# Mutating a minibinder against a nuclease-like protein

The target is a nuclease-like protein from Rhodobacterales.

Target sequence: MPRRQGIHPGKPGQRVPSMKRFLIPVLLAVAVLSWLRDGGAPHGQATAMSRDNTISGRVARVTDGDTFTLSGQRRPIRVWGLDAPEWNQRGGAAATRALRDLIAGRQLTCRVRDIDRYDRIVGQCFLPDGTDITAWMIRKGVAREYCRFSGGYYGTCGRN

Starting binder sequence: QPPFSFNPEERRRLDELHEELMRRLLQARQGGDPQAADQARQQFRQEKEQLQREAQERNRRAQ

Predicted starting complex, target first:
Amino acid sequence: MPRRQGIHPGKPGQRVPSMKRFLIPVLLAVAVLSWLRDGGAPHGQATAMSRDNTISGRVARVTDGDTFTLSGQRRPIRVWGLDAPEWNQRGGAAATRALRDLIAGRQLTCRVRDIDRYDRIVGQCFLPDGTDITAWMIRKGVAREYCRFSGGYYGTCGRN
Amino acid sequence: QPPFSFNPEERRRLDELHEELMRRLLQARQGGDPQAADQARQQFRQEKEQLQREAQERNRRAQ
């Protein structure tokens, strides 16, 4: 009976290697200390902004065609350079659906361009494959370039 | 008012203005200085408006 050969369904792909698992608690401790030194405990699990003004996270909710939230981020993210119709205006539902279909549940990386006076993050955001969601929404035809913000960054402001 | 768009150099200048704005906003926040934040926003608006005027003039001459 030498066939006690284990079929352990959860065996392959053991989580992180032992050394990486051992190091993870140290990195978490450094991150927590950085928050404390920056003026207090995290509020609502806000993710610390990196030194290059980048924030990353998984999309938690799409509010309308140019506004969404990331998991653990208190501030809503306003998509930089995008002018989508309001949810209750003509085309608003289509813009909201298009953004939701593009980004819901996905990881984004955002370059923070501003924090507005409503405490929203104004971000230029990218999918993992490098897709600029502002450019994509404009090309889809469900939203327009917000030229007062972008100054023509996406190249569609000079069109008649 | 005529439509305009930034060329690649004007886009790089806009990126630099945003980076400086963010640097000043974060600095003002660390120092608890809302007046410095207001000044940073005001200067950003002035510089962006100047960049936009320059881009509009360039675009007008190209047409």

All structures and binding effects described here come from computation, not measurement.

1. What R11Q does to predicted binding, relative to the parent sequence (the best design so far, here the starting binder), is reduce it sharply. In the parent, R11 on the binder's first helix rests against Y153 in a target loop. With glutamine, no reliable bound arrangement emerges. Arginine's long, positively charged side chain may suit the aromatic ring in a way that a shorter, neutral amide cannot. The parent is kept.

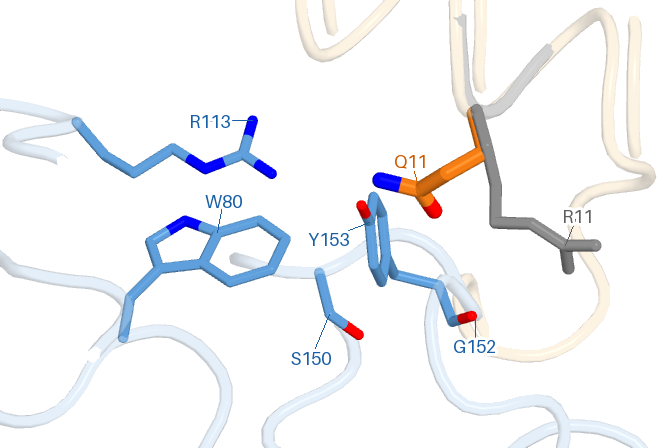
R11Q overlaid on the parent's pose near target W80, R113 and Y153, with the old side chain gray, the new one orange and target residues blue. Dashes in these pictures mark polar contacts in a single prediction; the text follows the consensus of the predictions, so the two can differ.

2. With S5T, the modelled complex stays about as strong as before. S5, in the binder's N-terminal loop, only grazes target G151, G152 and G158. Threonine brushes G151, G152, Y153 and G155 just as lightly, so its extra methyl group seems to find little to hold. S5 stays.

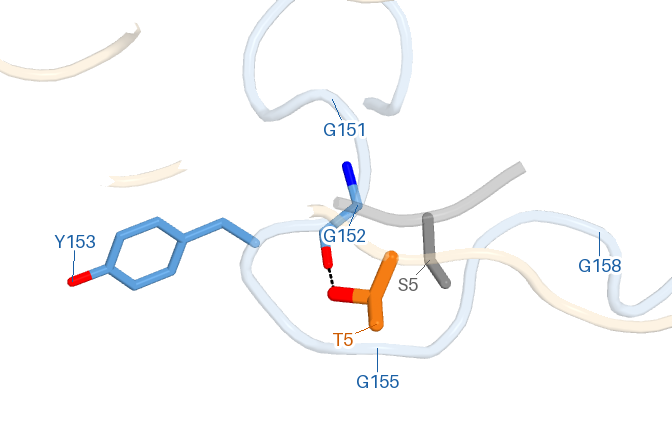
S5T beside target G151, G152, Y153, G155 and G158.

3. R41V versus the parent sequence: much weaker predicted binding. From the binder's second helix, R41 donates a hydrogen bond to the backbone of I115 in a target strand. Valine is short and has no side-chain donor, and the variant cannot be placed on the target with confidence. The lost polar link is a likely cause, and the mutation is dropped.

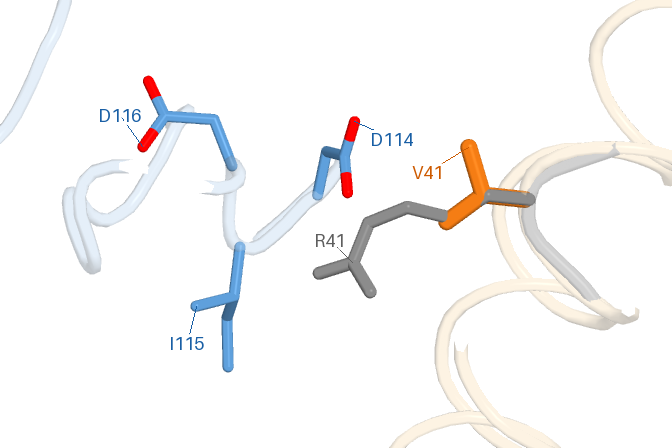
R41V overlaid on the parent's pose near target D114, I115 and D116.

4. What F6L does to predicted binding is improve it greatly. In the binder's N-terminal loop, F6 lies against target G151 and shares a backbone hydrogen bond with it. L6 spreads its contact over target G151, G152 and Y153, and the backbone bond moves to G152. Binder F4 also gains packing and a backbone hydrogen bond with target C157. The smaller, nonaromatic side chain apparently lets the two loops fit more closely. F6L joins the parent sequence.

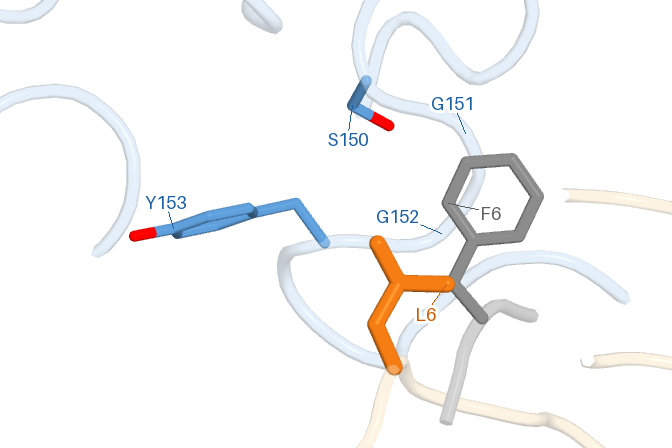
F6L beside target S150, G151, G152 and Y153.

5. Owing to L21G, the modelled complex weakens markedly. L21, on the binder's first helix, leans on target D114, whereas glycine makes no lasting contact. The backbone hydrogen bond between binder L6 and target G152 also disappears. Glycine favors helices poorly and leaves a gap where leucine was, so the cost may lie in the binder's own stability more than in the D114 contact. L21 stays.

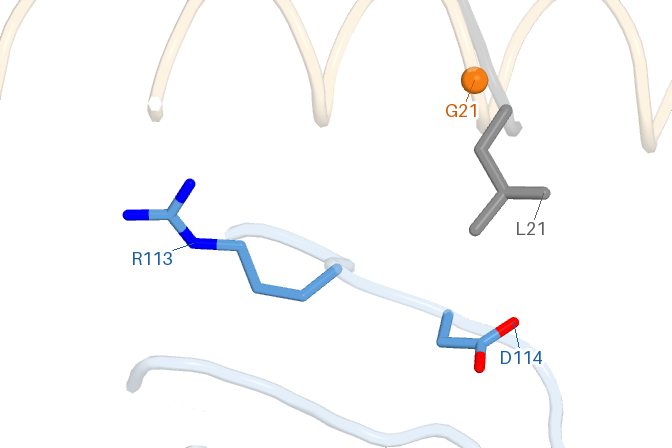
L21G near target R113 and D114.

6. Q52T versus the parent sequence: about equivalent in predicted binding. In this parent, Q52 on the binder's second helix sits against target G151. Threonine instead forms a hydrogen bond to that glycine's backbone. One modest interaction seems to replace another, and the parent is unchanged.

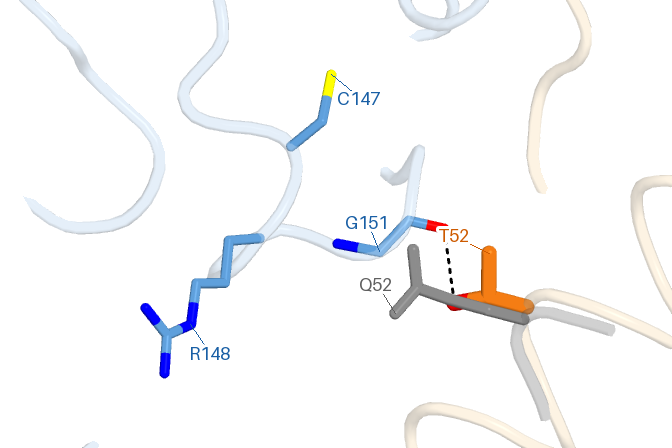
Q52T near target C147, R148 and G151.

7. What K48V does to predicted binding is essentially nothing. K48, on the binder's second helix, donates a hydrogen bond to the backbone of R148 in a target helix, while valine only skims target R148, F149 and G151. Elsewhere, binder P3 gains contact with target T156, and binder L6 loses its backbone bond to target G152. These changes may offset each other, or the lysine bond may be worth little. K48 is retained.

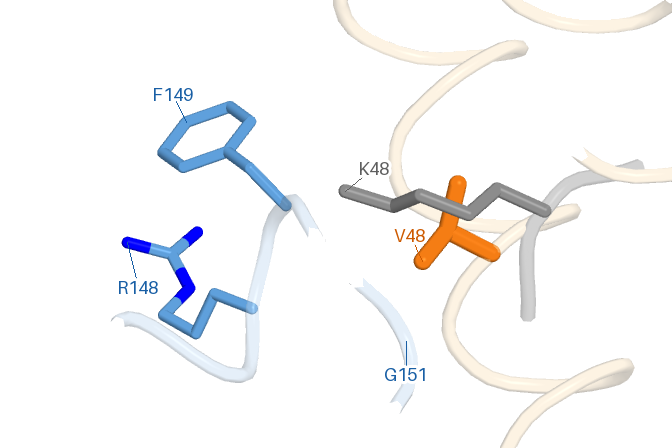
K48V near target R148, F149 and G151.

8. Owing to F4L, the modelled complex strengthens. In the binder's N-terminal loop, F4 lies against target G152 and C157. Leucine gives up that packing but keeps the backbone hydrogen bond to C157. On the binder, D15 gains a hydrogen bond to target Y153, and L21 loses contact with target D114. The local contacts do not explain the gain, though a smaller side chain may let the rest of the interface settle better. The parent sequence now carries F4L+F6L.

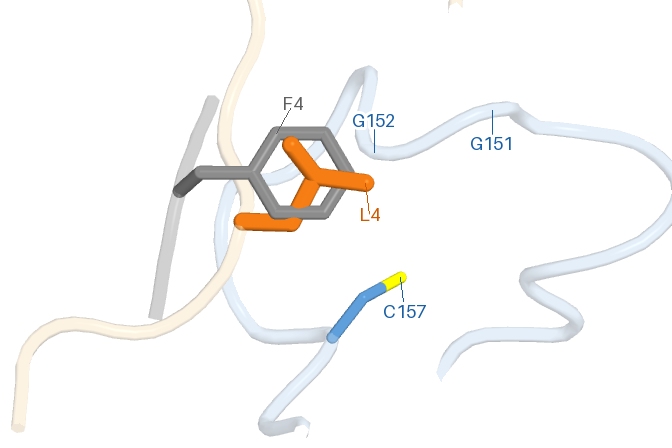
F4L beside target G151, G152 and C157.

9. H18N versus the parent sequence: far weaker predicted binding. H18, on the binder's first helix, nestles against target W80 and R113 and forms a hydrogen bond to the R113 backbone. Asparagine preserves both interactions with R113 but no longer reaches W80. The hydrogen bond alone is evidently not enough, and histidine's ring may fill this space better than a small amide does. H18 stays.

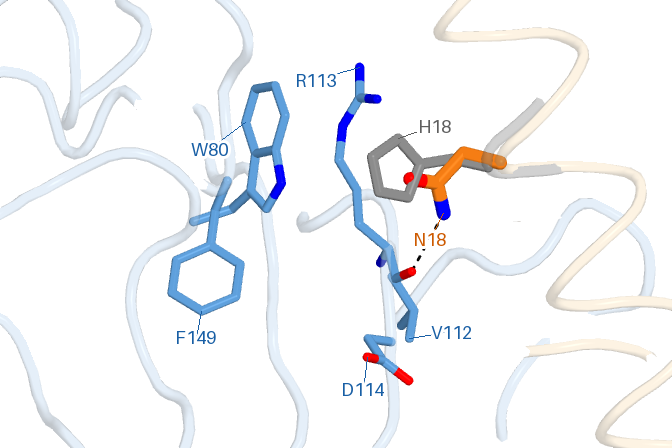
H18N among target W80, V112, R113, D114 and F149.

10. What D15R does to predicted binding is reduce it drastically. D15, on the binder's first helix, forms salt bridges with R111 and R113 on a target strand, along with its hydrogen bond to target Y153. The arginine variant has no dependable bound pose. Reversing the charge probably turns attraction to these target arginines into repulsion, and the mutation is discarded.

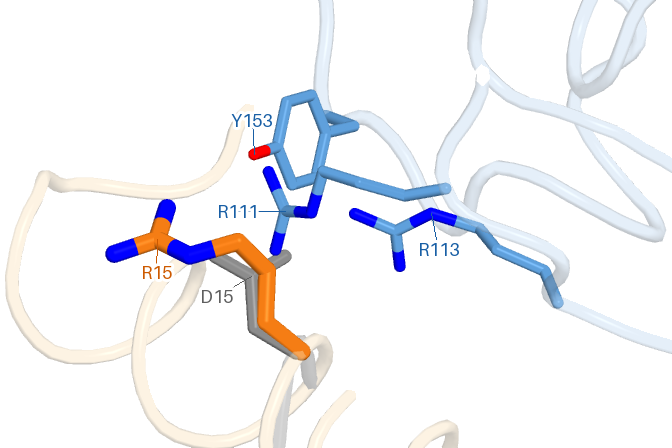
D15R overlaid on the parent's pose near target R111, R113 and Y153.

11. With R41F, the modelled complex weakens greatly. In the current parent, binder R41 forms a salt bridge with target D114 as well as the hydrogen bond to the target's I115 backbone. Phenylalanine can supply neither, and no convincing complex is found. It is much larger than valine yet fares similarly, which suggests that bulk cannot replace arginine's polar end. R41 stays.

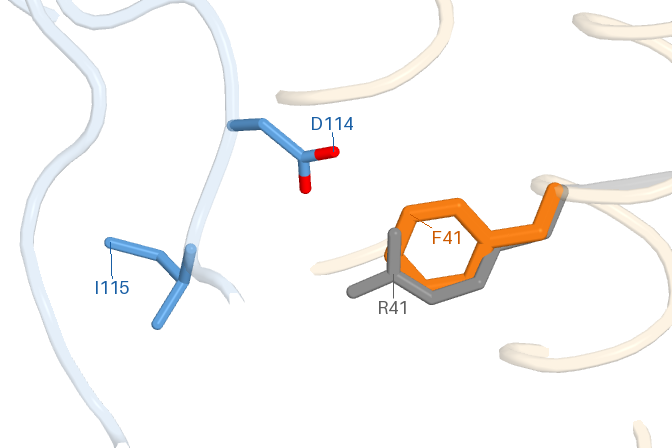
R41F overlaid on the parent's pose near target D114 and I115.

12. R11P versus the parent sequence: much weaker predicted binding. Proline still touches target Y153, as arginine does, but the binder shifts position. Binder L14 gains contact with Y153, while binder D15 loses its hydrogen bond to it. Binder L6 loses both its packing against target G151 and its backbone bond to G152. Proline may distort the first helix, and together with R11Q, the result suggests a need for arginine's reach or charge. R11 is kept.

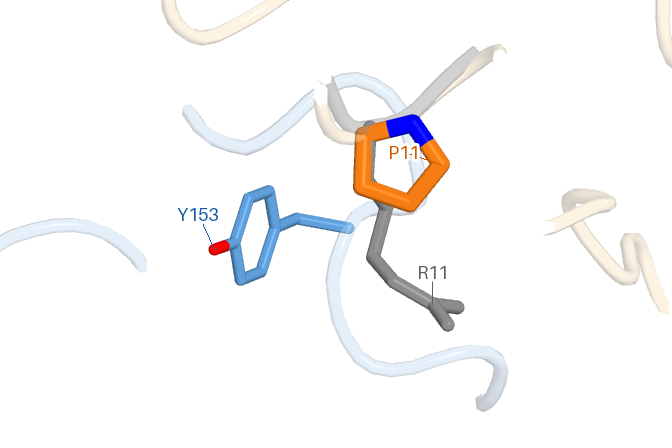
R11P beside target Y153.

13. What L6E does to predicted binding is reduce it severely. Binder L6 covers target G151, G152 and Y153 and bonds to the G152 backbone, but glutamate keeps no stable contact. The binder moves, and a new hydrogen bond from its R11 to the target's Y153 backbone does not make up the loss. A carboxylate probably prefers water to this uncharged stretch of loop. L6 stays.

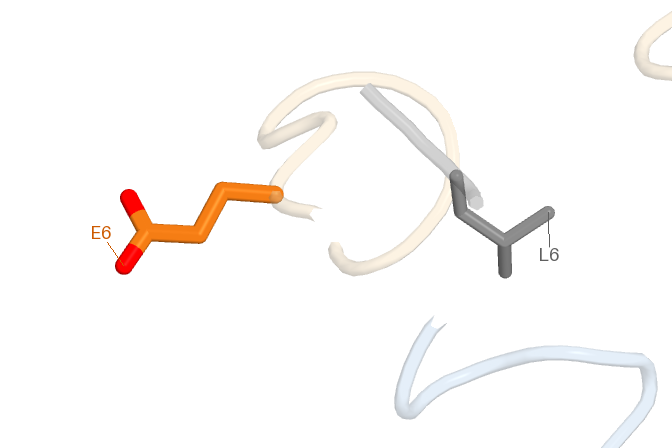
L6E, with the parent binder overlaid on the variant's pose.

14. Owing to L14E, the modelled complex weakens substantially. L14, on the binder's first helix, presses against W80 in a target loop. With glutamate, the binder's placement becomes uncertain. Leucine is a natural partner for tryptophan's large, mostly nonpolar ring, whereas burying a charge there would likely be costly. The parent is kept.

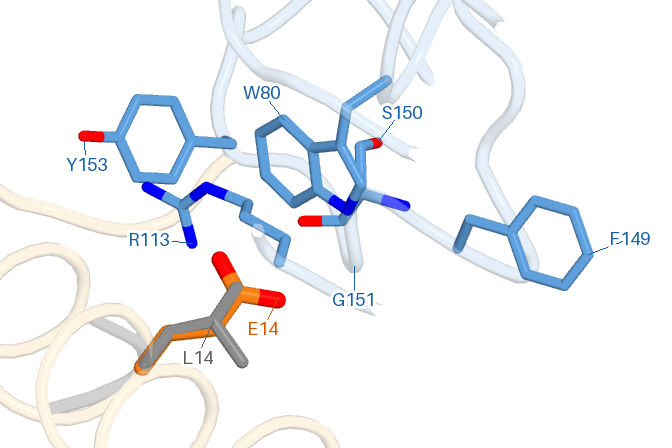
L14E overlaid on the parent's pose near target W80, R113, F149 and Y153.

15. D15E versus the parent sequence: far weaker predicted binding. Glutamate preserves the salt bridges to target R111 and R113 but loses aspartate's hydrogen bond to target Y153. Binder L6 also loses its backbone bond to target G152, while binder L21 regains contact with target D114. Charge alone is not enough here, and the extra methylene may upset the spacing between the binder and the target loop. D15 stays.

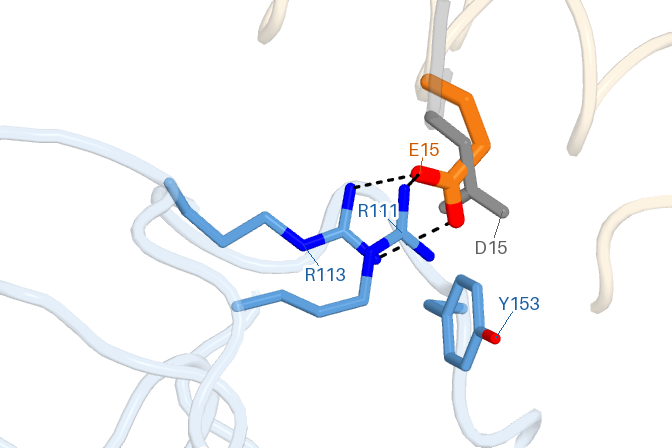
D15E beside target R111, R113 and Y153.

16. What R41L does to predicted binding is reduce it sharply. Leucine loses arginine's links to target D114 and I115 and finds no lasting replacement. The binder shifts, separating its H18 from target W80 and its M22 from target I115. Leucine favors helices, so its shortfall, alongside those of valine and phenylalanine, points to the missing charge and hydrogen bond donors. R41 is retained.

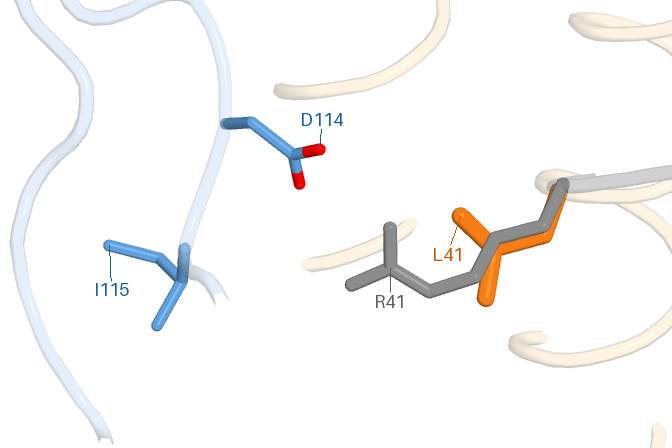
R41L near target D114 and I115.

17. Owing to Q52M, the modelled complex strengthens. Methionine on the binder's second helix lies against target G151, as glutamine does. In the binder's N-terminal loop, P2 gains contact with target C147 and P3 with target G151, although binder H18 loses its packing against target W80. A long, flexible, nonpolar side chain may help seat that loop in a way glutamine and threonine do not. Q52M joins F4L+F6L in the parent sequence.

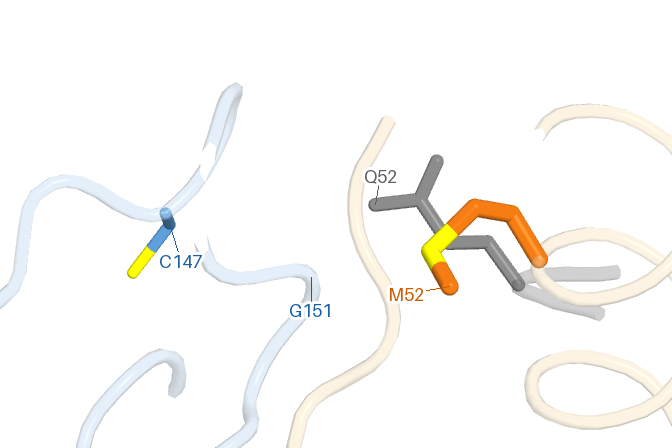
Q52M near target C147 and G151.

18. M22Y versus the parent sequence: roughly equivalent in predicted binding. M22, on the binder's first helix, spans target M49, N53 and the strand from V112 to I115. Tyrosine touches only N53, V112 and I115. Its broad ring may compensate for the narrower spread, a reminder that a longer list of neighbors need not mean a better design. M22 stays.

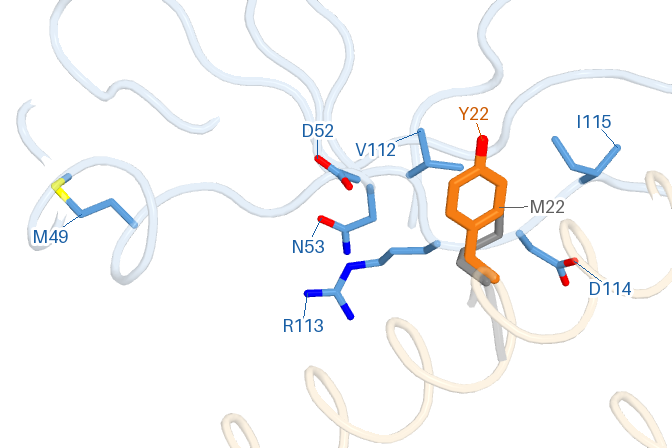
M22Y among target M49, N53, V112, R113, D114 and I115.

19. What L14N does to predicted binding is reduce it greatly. Binder L14 rests on target W80, but asparagine touches Y153 instead. Binder L4 gains contact with target G151, and binder R11 bonds to the target's Y153 backbone. However, binder P2 and P3 lose their contacts with target C147 and G151, and binder D15 loses its bond to Y153. Since a neutral amide fares poorly, as glutamate does, the position probably needs nonpolar cover for W80. L14 is kept.

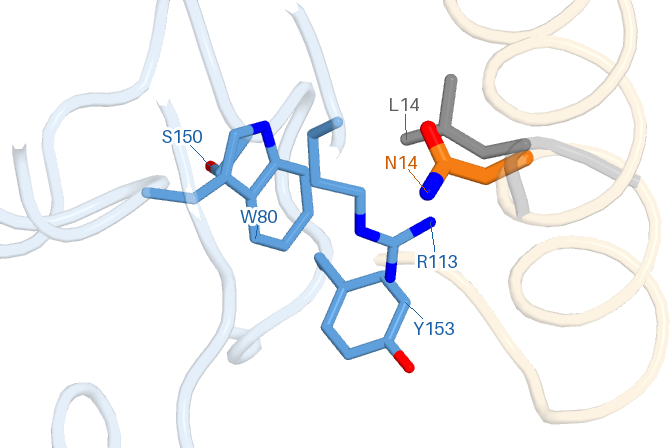
L14N near target W80, R113, S150 and Y153.

The best design overall carries F4L+F6L+Q52M. It has a confidently modelled interface and is predicted to bind far better than the starting binder.

Final binder sequence: QPPLSLNPEERRRLDELHEELMRRLLQARQGGDPQAADQARQQFRQEKEQLMREAQERNRRAQ

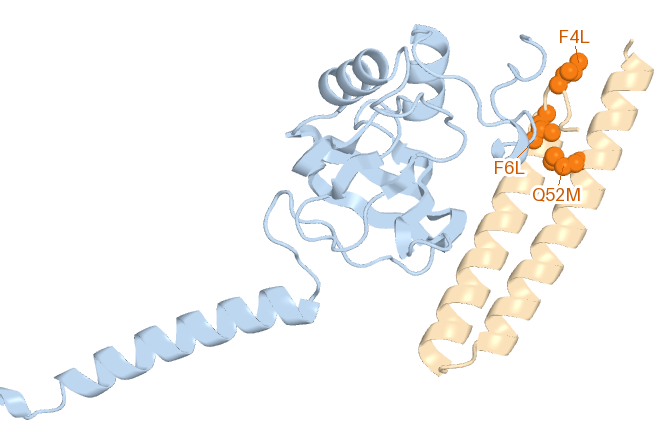
The final complex, with the target pale blue, the binder pale orange and the side chains that differ from the start shown as orange spheres.

Along the target strand from R111 to I115, the predictions favor precisely matched polar partners. Binder position 15 does best with aspartate, which pairs with target R111 and R113 while bonding to Y153. Position 41 does best with arginine, facing target D114 and the I115 backbone. Between them, binder position 18 favors histidine over asparagine, and position 22 accepts either methionine or tyrosine.

At the target's aromatic residues, the predictions favor leucine at binder position 14 against W80 and arginine at position 11 against Y153. Along the glycine-rich target loop from G151 to C157, where every improvement arises, they favor nonpolar, nonaromatic side chains: leucine at binder positions 4 and 6, with backbone hydrogen bonds to the target, and methionine at 52. Binder positions 5 and 48 tolerate the mutations tried.

The predictions argue against a charge at binder position 6, polar residues at 14, a longer or positive side chain at 15, and nonpolar residues at 41. They also disfavor glutamine or proline at 11 and glycine at 21, where an intact first helix may matter as much as any direct contact.